# Shaping a minibinder against Longitudinals lacking protein-like isoform X1

The surface covered by this binder combines an exposed stretch of β-strand with neighboring helices and loops. It belongs to Longitudinals lacking protein-like isoform X1 from Eumalacostraca, and the sequence shown may be just one domain. All structures and outcomes here are computed, and none has been checked by experiment.

Target sequence: MSDDQQFCLRWNEFQSNMVSSFRHLREEKSFTDVTLACDGQTCKAHKMVLSACSPYFKALLELTILQENPSKHPIIILKDVPFNHLTSILEYMYAGEVNVAQAELPAFLKTAERLKVKGLAEVNQNDRQDR

Starting minibinder, 85 residues: GIKTIIFIHLGEDPDGIVPIEFPVDDDDEDSKEEVAKAILKAYKKIKEEGLDEDGIDFLKEVIKFLMKKYPQFKDVLEELLEELQ

In silico complex, binder last:
């Protein structure tokens, strides 16, 4: 019976399009639902992206969900995180890559490790994050 | 609604998370009292976690940030900032 046939419909550029789409949404601040703060500076992001890319943020945001109205936009203030590290980590989470100056790399990776950012320990070992 | 401000200490304990609910969508005297209680609750939690002077210094920086972001609470936050060491 030919009615049982299935067809694979594939979007070959799915991953690249999703990456560019989420970056665009962050740049527009569309659907952002959390504000991160350090050094007296702020930036907005999506809870889903932070949670998917960092078990640290996932755990933290689960605590905020239990204590806040869904219509609220929580502000998360991070101690001892340089703002330039935070912005670089966000770029990495949304794009899968980020450029970090060689002189800053050890401190940046320490921050990324404290925030449990997925993939950065492996990338550091392979020198791929230097670009 | 109520906004929550999460007070996180990333010292030597990577799990040192201090969650704080902060009522930022009102500007009456009850809301100012809630702000004071929230800051004092954070102070007590810092002491209970053994975060001492580093945690208190961070709390002072948090108070300064909140004074800029929520001018309606500036006066109560200034009083709290002065009372902290």
């Amino acid at each position: 019976m030919s009615d049982d046939q299935q067809f694979c419909l594939r979007w070959n550029e799915f991953q690249s399009n999703m990456v560019s789409s989420f970056r665009h949404l962050r740049e527009e601040k569309s659907f952002t639902d959390v504000t991160l703060a350090c050094d007296g500076q702020t930036c907005k992001a999506h809870k889903m992206v932070l949670s998917a890319c960092s078990p640290y943020f996932k755990a933290l945001l689960e605590l905020t969900i239990l204590q806040e109205n869904p219509s609220k936009h929580p502000i998360i203030i991070l101690k001892d995180v340089p703002f330039n590290h935070l912005t670089s980590i966000l770029e990495y989470m949304y794009a899968g890559e980020v450029n970090v100056a060689q002189a800053e790399l050890p401190a940046f990776l320490k921050t990324a490790e404290r925030l449990k950012v997925k993939g950065l320990a492996e990338v550091n070992q392979n020198d791929r994050q230097d670009r | 609604g109520i906004k929550t401000i999460i007070f996180i200490h990333l010292g030597e304990d990577p799990d040192g998370i201090v969650p704080i609910e902060f009522p930022v969508d009102d500007d009456d005297e009850d809301s100012k009292e809630e702000v004071a209680k929230a800051i004092l609750k954070a102070y007590k939690k810092i002491k209970e976690e053994g975060l001492d002077e580093d945690g208190i210094d961070f709390l002072k920086e948090v108070i300064k940030f909140l004074m800029k972001k929520y001018p309606q609470f500036k006066d109560v936050l200034e009083e709290l900032l002065e009372e902290l060491q």

At the start, binder I17 in strand 2 rests against target L60. Binder F58, V62, F65 and K69 in helix 2 cover the target segment from I75 to K79. Every replacement is made in the binder, and each candidate is compared with the working design, the best one so far.

## L10A/I17E

L10A/I17E is expected to be a much weaker binder. Previously, binder L10, in a loop, grazes target K79, and I17 meets target L60. The candidate cannot be placed reliably, so its contacts are unknown. Shortening one hydrophobic side chain and putting a charge beside a leucine could both contribute.

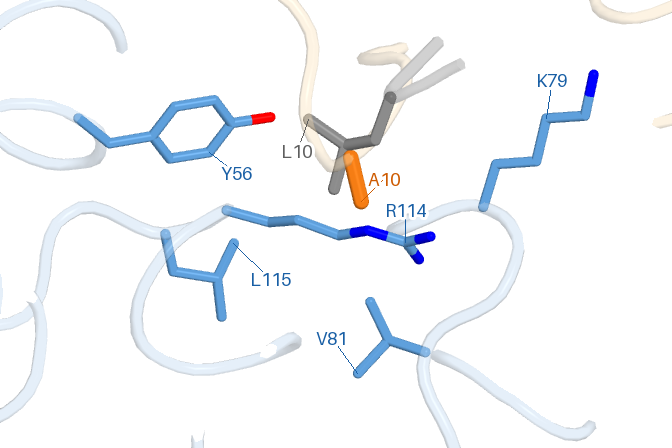
L10A near target Y56, K79 and R114, with the old side chain gray, the new one orange and target residues blue. Here and below, any dashes link polar atoms that lie close in one sampled model; the text goes by what most predictions agree on, which may be fewer bonds.

## I8P/F65L

I8P/F65L is predicted to be very harmful. Binder I8, in strand 1, only brushes target I77, while F65 covers target A37, T42, I75 and I77. No dependable complex emerges afterward. Proline may distort the strand, and leucine may be too small to span the ring's patch.

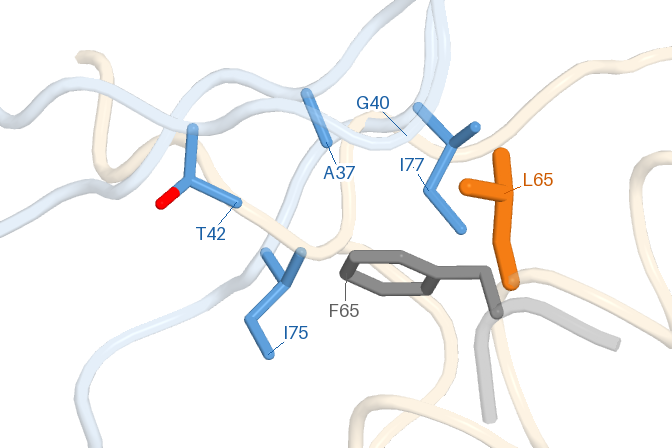
F65L laid onto the earlier design's pose, with target A37, T42, I75 and I77.

## K3R/H9D

K3R/H9D comes out far ahead in the prediction and becomes the working design. In strand 1, binder position 3 merely trades a faint contact with target K72 for one with S71. Position 9 changes much more: histidine only skims target K79, whereas aspartate hydrogen-bonds to Y56, forms a salt bridge with R114 and lies against L78. Its backbone also pairs with target I77 and K79.

A short acid seems well suited to this hydroxyl and positive charge, making D9 the likelier contributor, although it is not tested alone. Elsewhere, binder I5 gains a backbone hydrogen bond to target S71, while F58 loses target L78 and F65 loses I75.

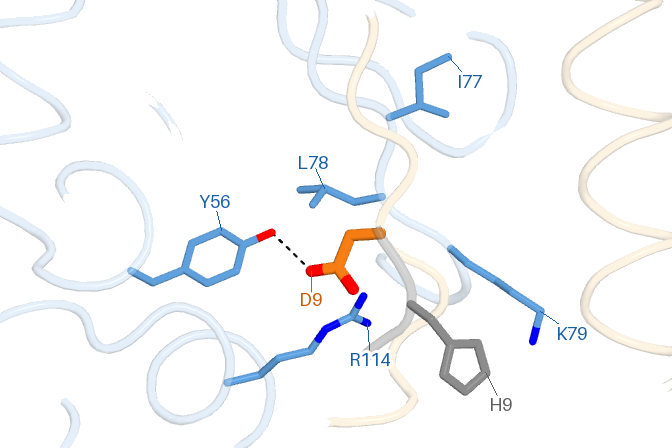
H9D with target Y56, I77, L78, K79 and R114.

## I17M/E21D

I17M/E21D, both in strand 2, falls behind in the prediction. Methionine keeps the contact with target L60 and reaches L63, while the shorter D21 loses a faint contact with target Q67. Binder F7 gains contacts, but T4 and I5 lose their hydrogen bonds to target S71. The added hydrophobic reach may not compensate for that shift in strand 1.

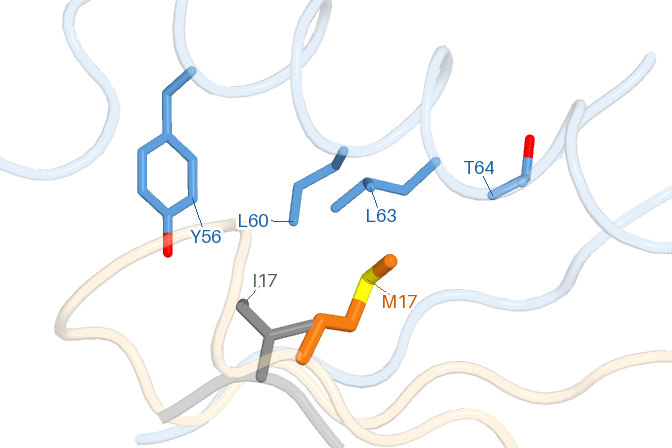
I17M with target Y56, L60, L63 and T64.

## T4V/L10D

T4V/L10D is predicted to destabilize the complex greatly. Binder T4, in strand 1, hydrogen-bonds to target S71 and the backbone of H73. Valine has no hydroxyl and leans on target I75 instead. D10 still touches target K79, but no salt bridge appears. Binder I5 loses target S71, while E21 gains a salt bridge with K72. These mixed changes do not reveal which replacement costs more.

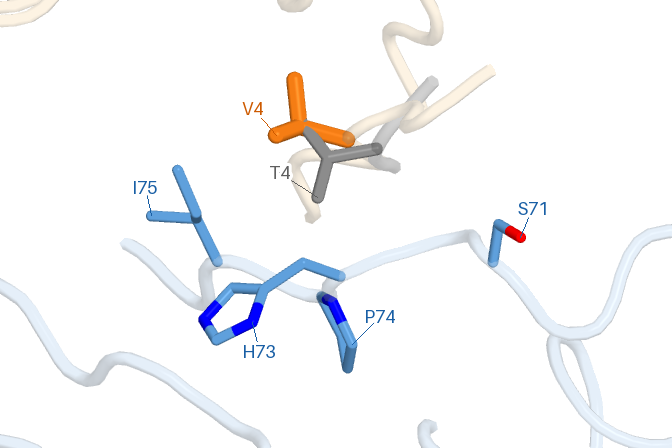
T4V with target S71, H73, P74 and I75.

## I17R/F58L

I17R/F58L is expected to be a far weaker binder, and its position on the target is uncertain. Arginine puts a charge where isoleucine meets target L60, and leucine removes the aromatic ring lying against target I77 and K79. Either could undermine the nonpolar packing.

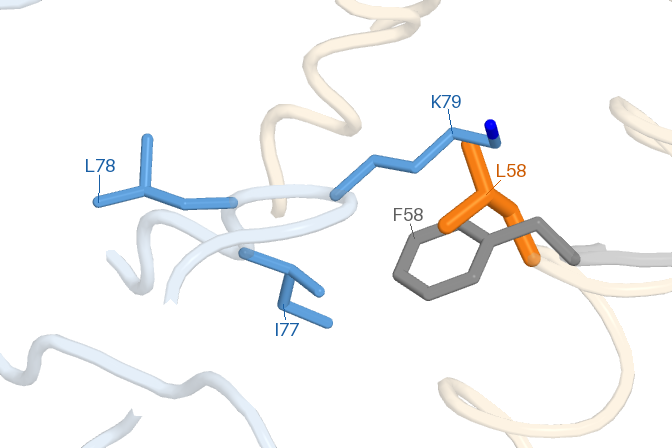
F58L with target I77, L78 and K79.

## T4I/F58D

The prediction puts T4I/F58D far behind, without settling on a binding mode. Isoleucine cannot reproduce threonine's side-chain hydrogen bonding near target S71 and H73. Aspartate at 58 might seem to complement target K79, but it would also bring a charge against I77, which is probably costly.

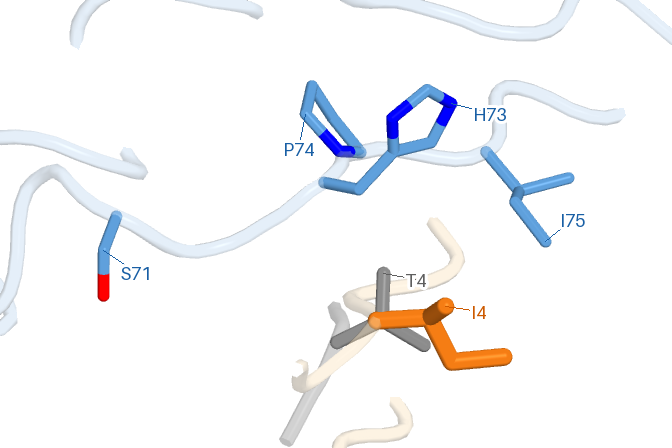
T4I with target S71, H73, P74 and I75.

## L10D/K69P

L10D/K69P is predicted to be very harmful. Where leucine rests against target K79, aspartate only grazes K79, D80 and R114. P69 loses lysine's contact with target I75 and may disrupt helix 2. Binder I5 also slips away from target S71 and P74. With both L10D candidates far behind, an acid at 10 looks suspect, though neither isolates it.

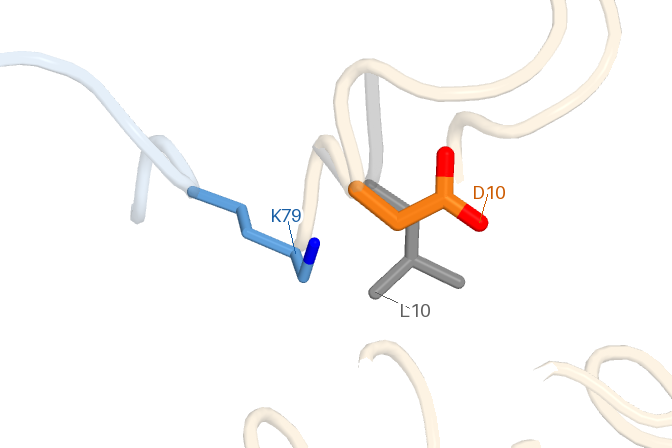
L10D beside target K79.

## D9N/F58G

D9N/F58G is predicted to destabilize the complex severely, leaving no trustworthy arrangement to inspect. Asparagine can hydrogen-bond but lacks the charge for D9's salt bridge with target R114. Glycine removes the side chain covering target I77 and K79 and tends to loosen helices. Both are plausible causes.

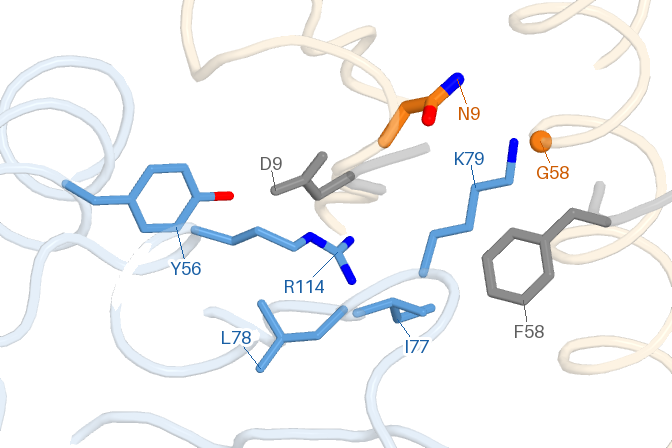
D9N/F58G with target Y56, I77, L78, K79 and R114.

## I8V/F58H

I8V/F58H comes out far behind in the prediction, with its placement unresolved. Valine trims a residue that scarcely reaches target I77. Histidine keeps a ring at 58, but a smaller, more polar one may cover target I77 and K79 poorly. Trimming I8 could also affect the binder's own fold.

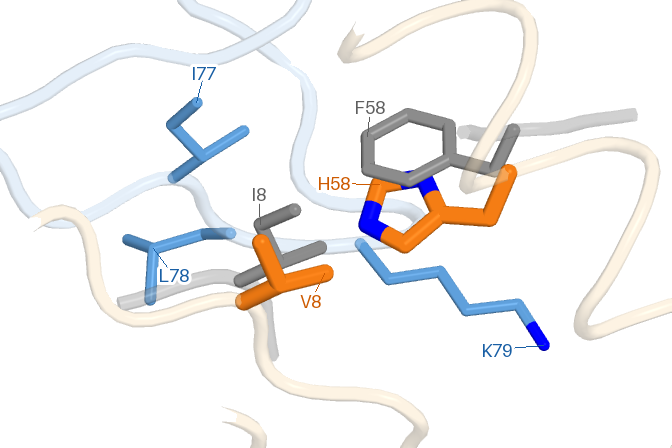
I8V/F58H with target I77, L78 and K79.

## F7I/L10F

F7I/L10F is expected to be a stronger binder and is carried forward, joining K3R/H9D in the working design. In strand 1, binder F7 touches target L60, L63, T64 and I76. Isoleucine keeps L60 and I76, along with the backbone pairing to I75 and I77. F10, like leucine, lies against target K79.

Binder I5 now reaches target T64 and Q67, and F58 regains target L78 as D9 loses it. A compact, strand-favoring residue at 7 may let its neighbors settle, while a ring at 10 may better cover the lysine's hydrocarbon stem. Their contributions cannot be separated.

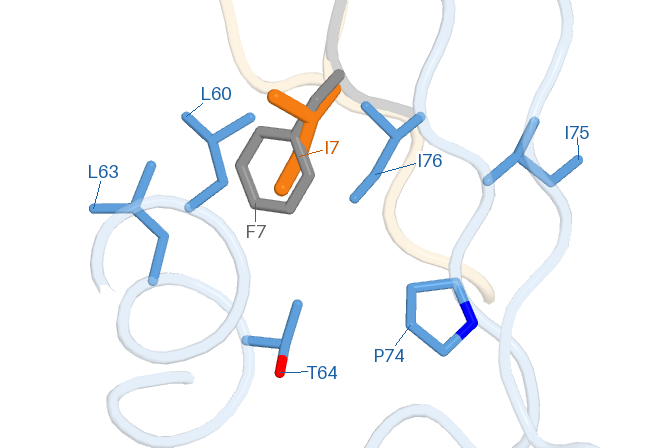
F7I with target L60, L63, T64, I75 and I76.

## T4V/E21D

T4V/E21D is predicted to be harmless but brings no clear gain, so the working design stays. Valine exchanges a hydrogen bond to the backbone of target H73 for contact with I75. D21 gives up slight contacts with target Q67 and N69. This tolerance points toward L10D and I17M as the earlier liabilities, although the surrounding design has since changed.

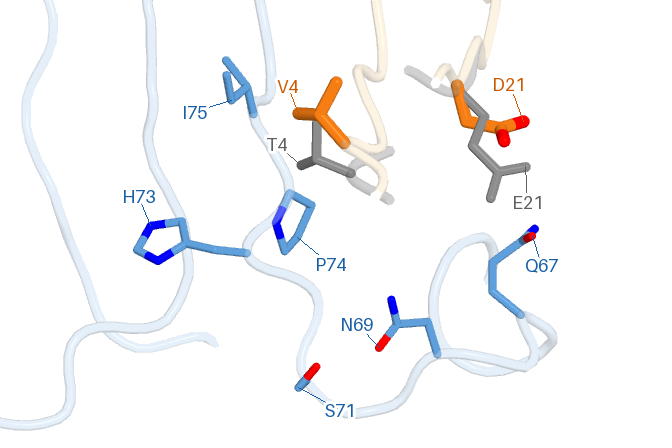
T4V/E21D with target Q67, N69, S71, H73 and I75.

## D9E/F58H

D9E/F58H is expected to be a weaker binder. Glutamate preserves the hydrogen bond to target Y56 and the salt bridge with R114, and adds contacts with L60 and L78. Histidine at 58 retains target K79 but loses I77 and L78. That lost hydrophobic cover is a likely cause, though the longer acid may also fit less well.

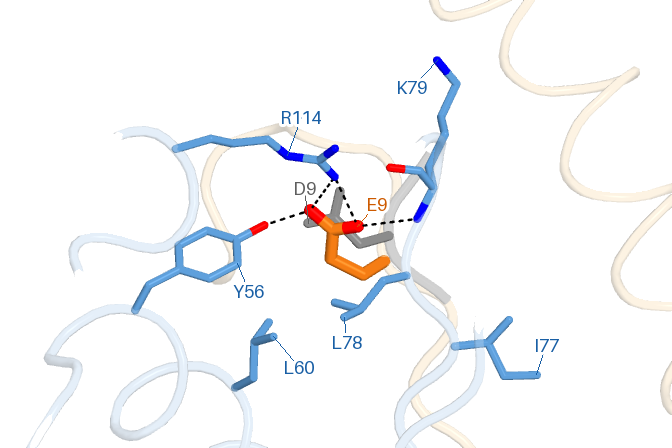
D9E with target Y56, L60, L78, K79 and R114.

## I5R/I7Q

I5R/I7Q is predicted to be very harmful. Both strand 1 residues keep their backbone pairing. R5 still meets target T64 and Q67 but no longer nestles against S71. Q7 retains target L60 and I76, adding T64 and a hydrogen bond to the L60 backbone. The contacts alone do not explain the drop, but burying polar groups in place of isoleucines may be expensive.

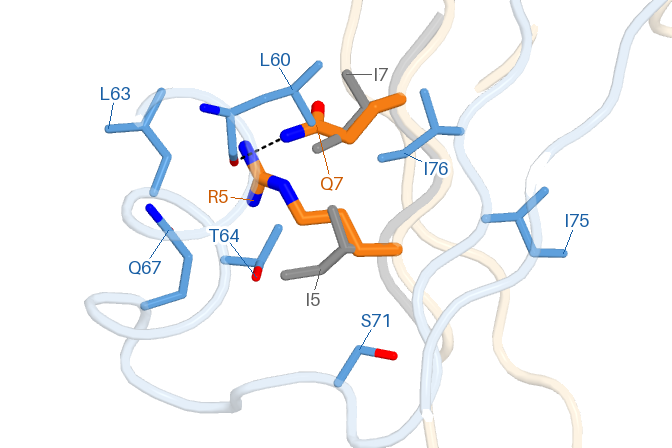
I5R/I7Q with target L60, T64, Q67, S71 and I76.

## I7W/Y70L

In the prediction, I7W/Y70L lands far behind. Tryptophan keeps isoleucine's contacts, reaches target L63 and hydrogen-bonds to T64. In the loop after helix 2, L70 loses tyrosine's contact with target I75, and binder F58 also loses target L78. Crowding at 7 or reduced cover over I75 could outweigh the new interactions.

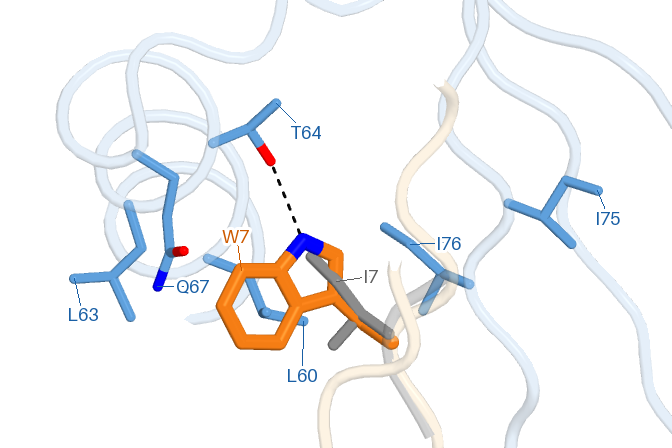
I7W with target L60, L63, T64 and I76.

## T4V/I5P

T4V/I5P comes out about level in the prediction and is not carried forward. V4 again swaps the hydrogen bond to target H73 for contact with I75. P5 loses target S71, keeps T64 and Q67, and gains P74. A backbone hydrogen bond with target I75 survives, presumably through proline's carbonyl, which may explain the tolerance.

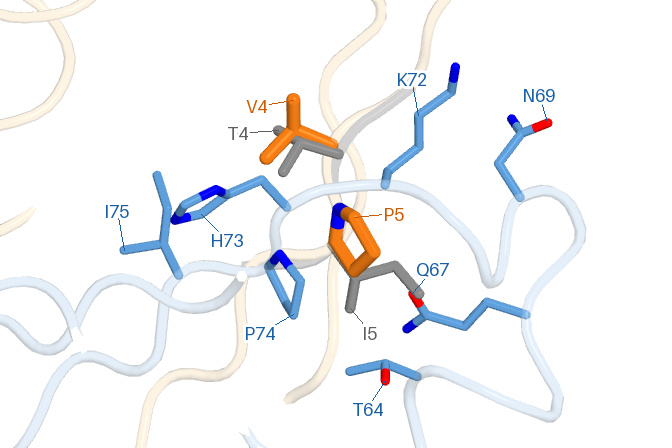
T4V/I5P with target T64, Q67, H73, P74 and I75.

## The resulting design

The best design carries K3R/F7I/H9D/L10F. It comes out far ahead of the start in the prediction, with a confidently modelled interface.

Final sequence: GIRTIIIIDFGEDPDGIVPIEFPVDDDDEDSKEEVAKAILKAYKKIKEEGLDEDGIDFLKEVIKFLMKKYPQFKDVLEELLEELQ

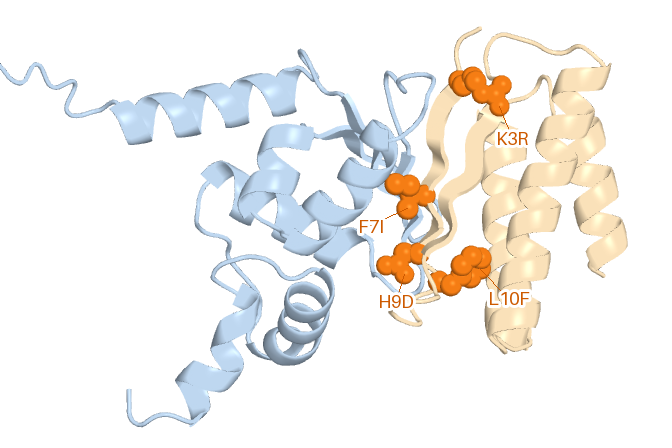
The whole final complex, with the target pale blue, the binder pale orange and side chains that differ from the start as orange spheres.

## What this target wants from a binder

The predictions favor a binder strand whose positions 5, 7 and 9 pair with the backbone of target I75, I77 and K79. They favor an acid at 9, as with aspartate between target Y56 and R114, and a compact hydrophobic residue at 7 facing L60 and I76. Nonpolar side chains suit position 5 near target T64, position 10 against K79 and position 17 against L60.

From the helix side, they favor keeping F58 over target I77, L78 and K79, V62 over I77, and F65 over A37, T42 and I77, with K69 and Y70 covering I75. Positions 4 and 21 appear to tolerate conservative changes.

The predictions argue against smaller or polar residues at 58, charges at 10 or 17, polar residues at 5 and 7 together, and proline at 8 or 69. Since all replacements come in pairs, these preferences remain inferences. Extra contacts alone do not ensure a better prediction, and the favored designs match polar groups to polar partners while keeping the hydrophobic surface covered.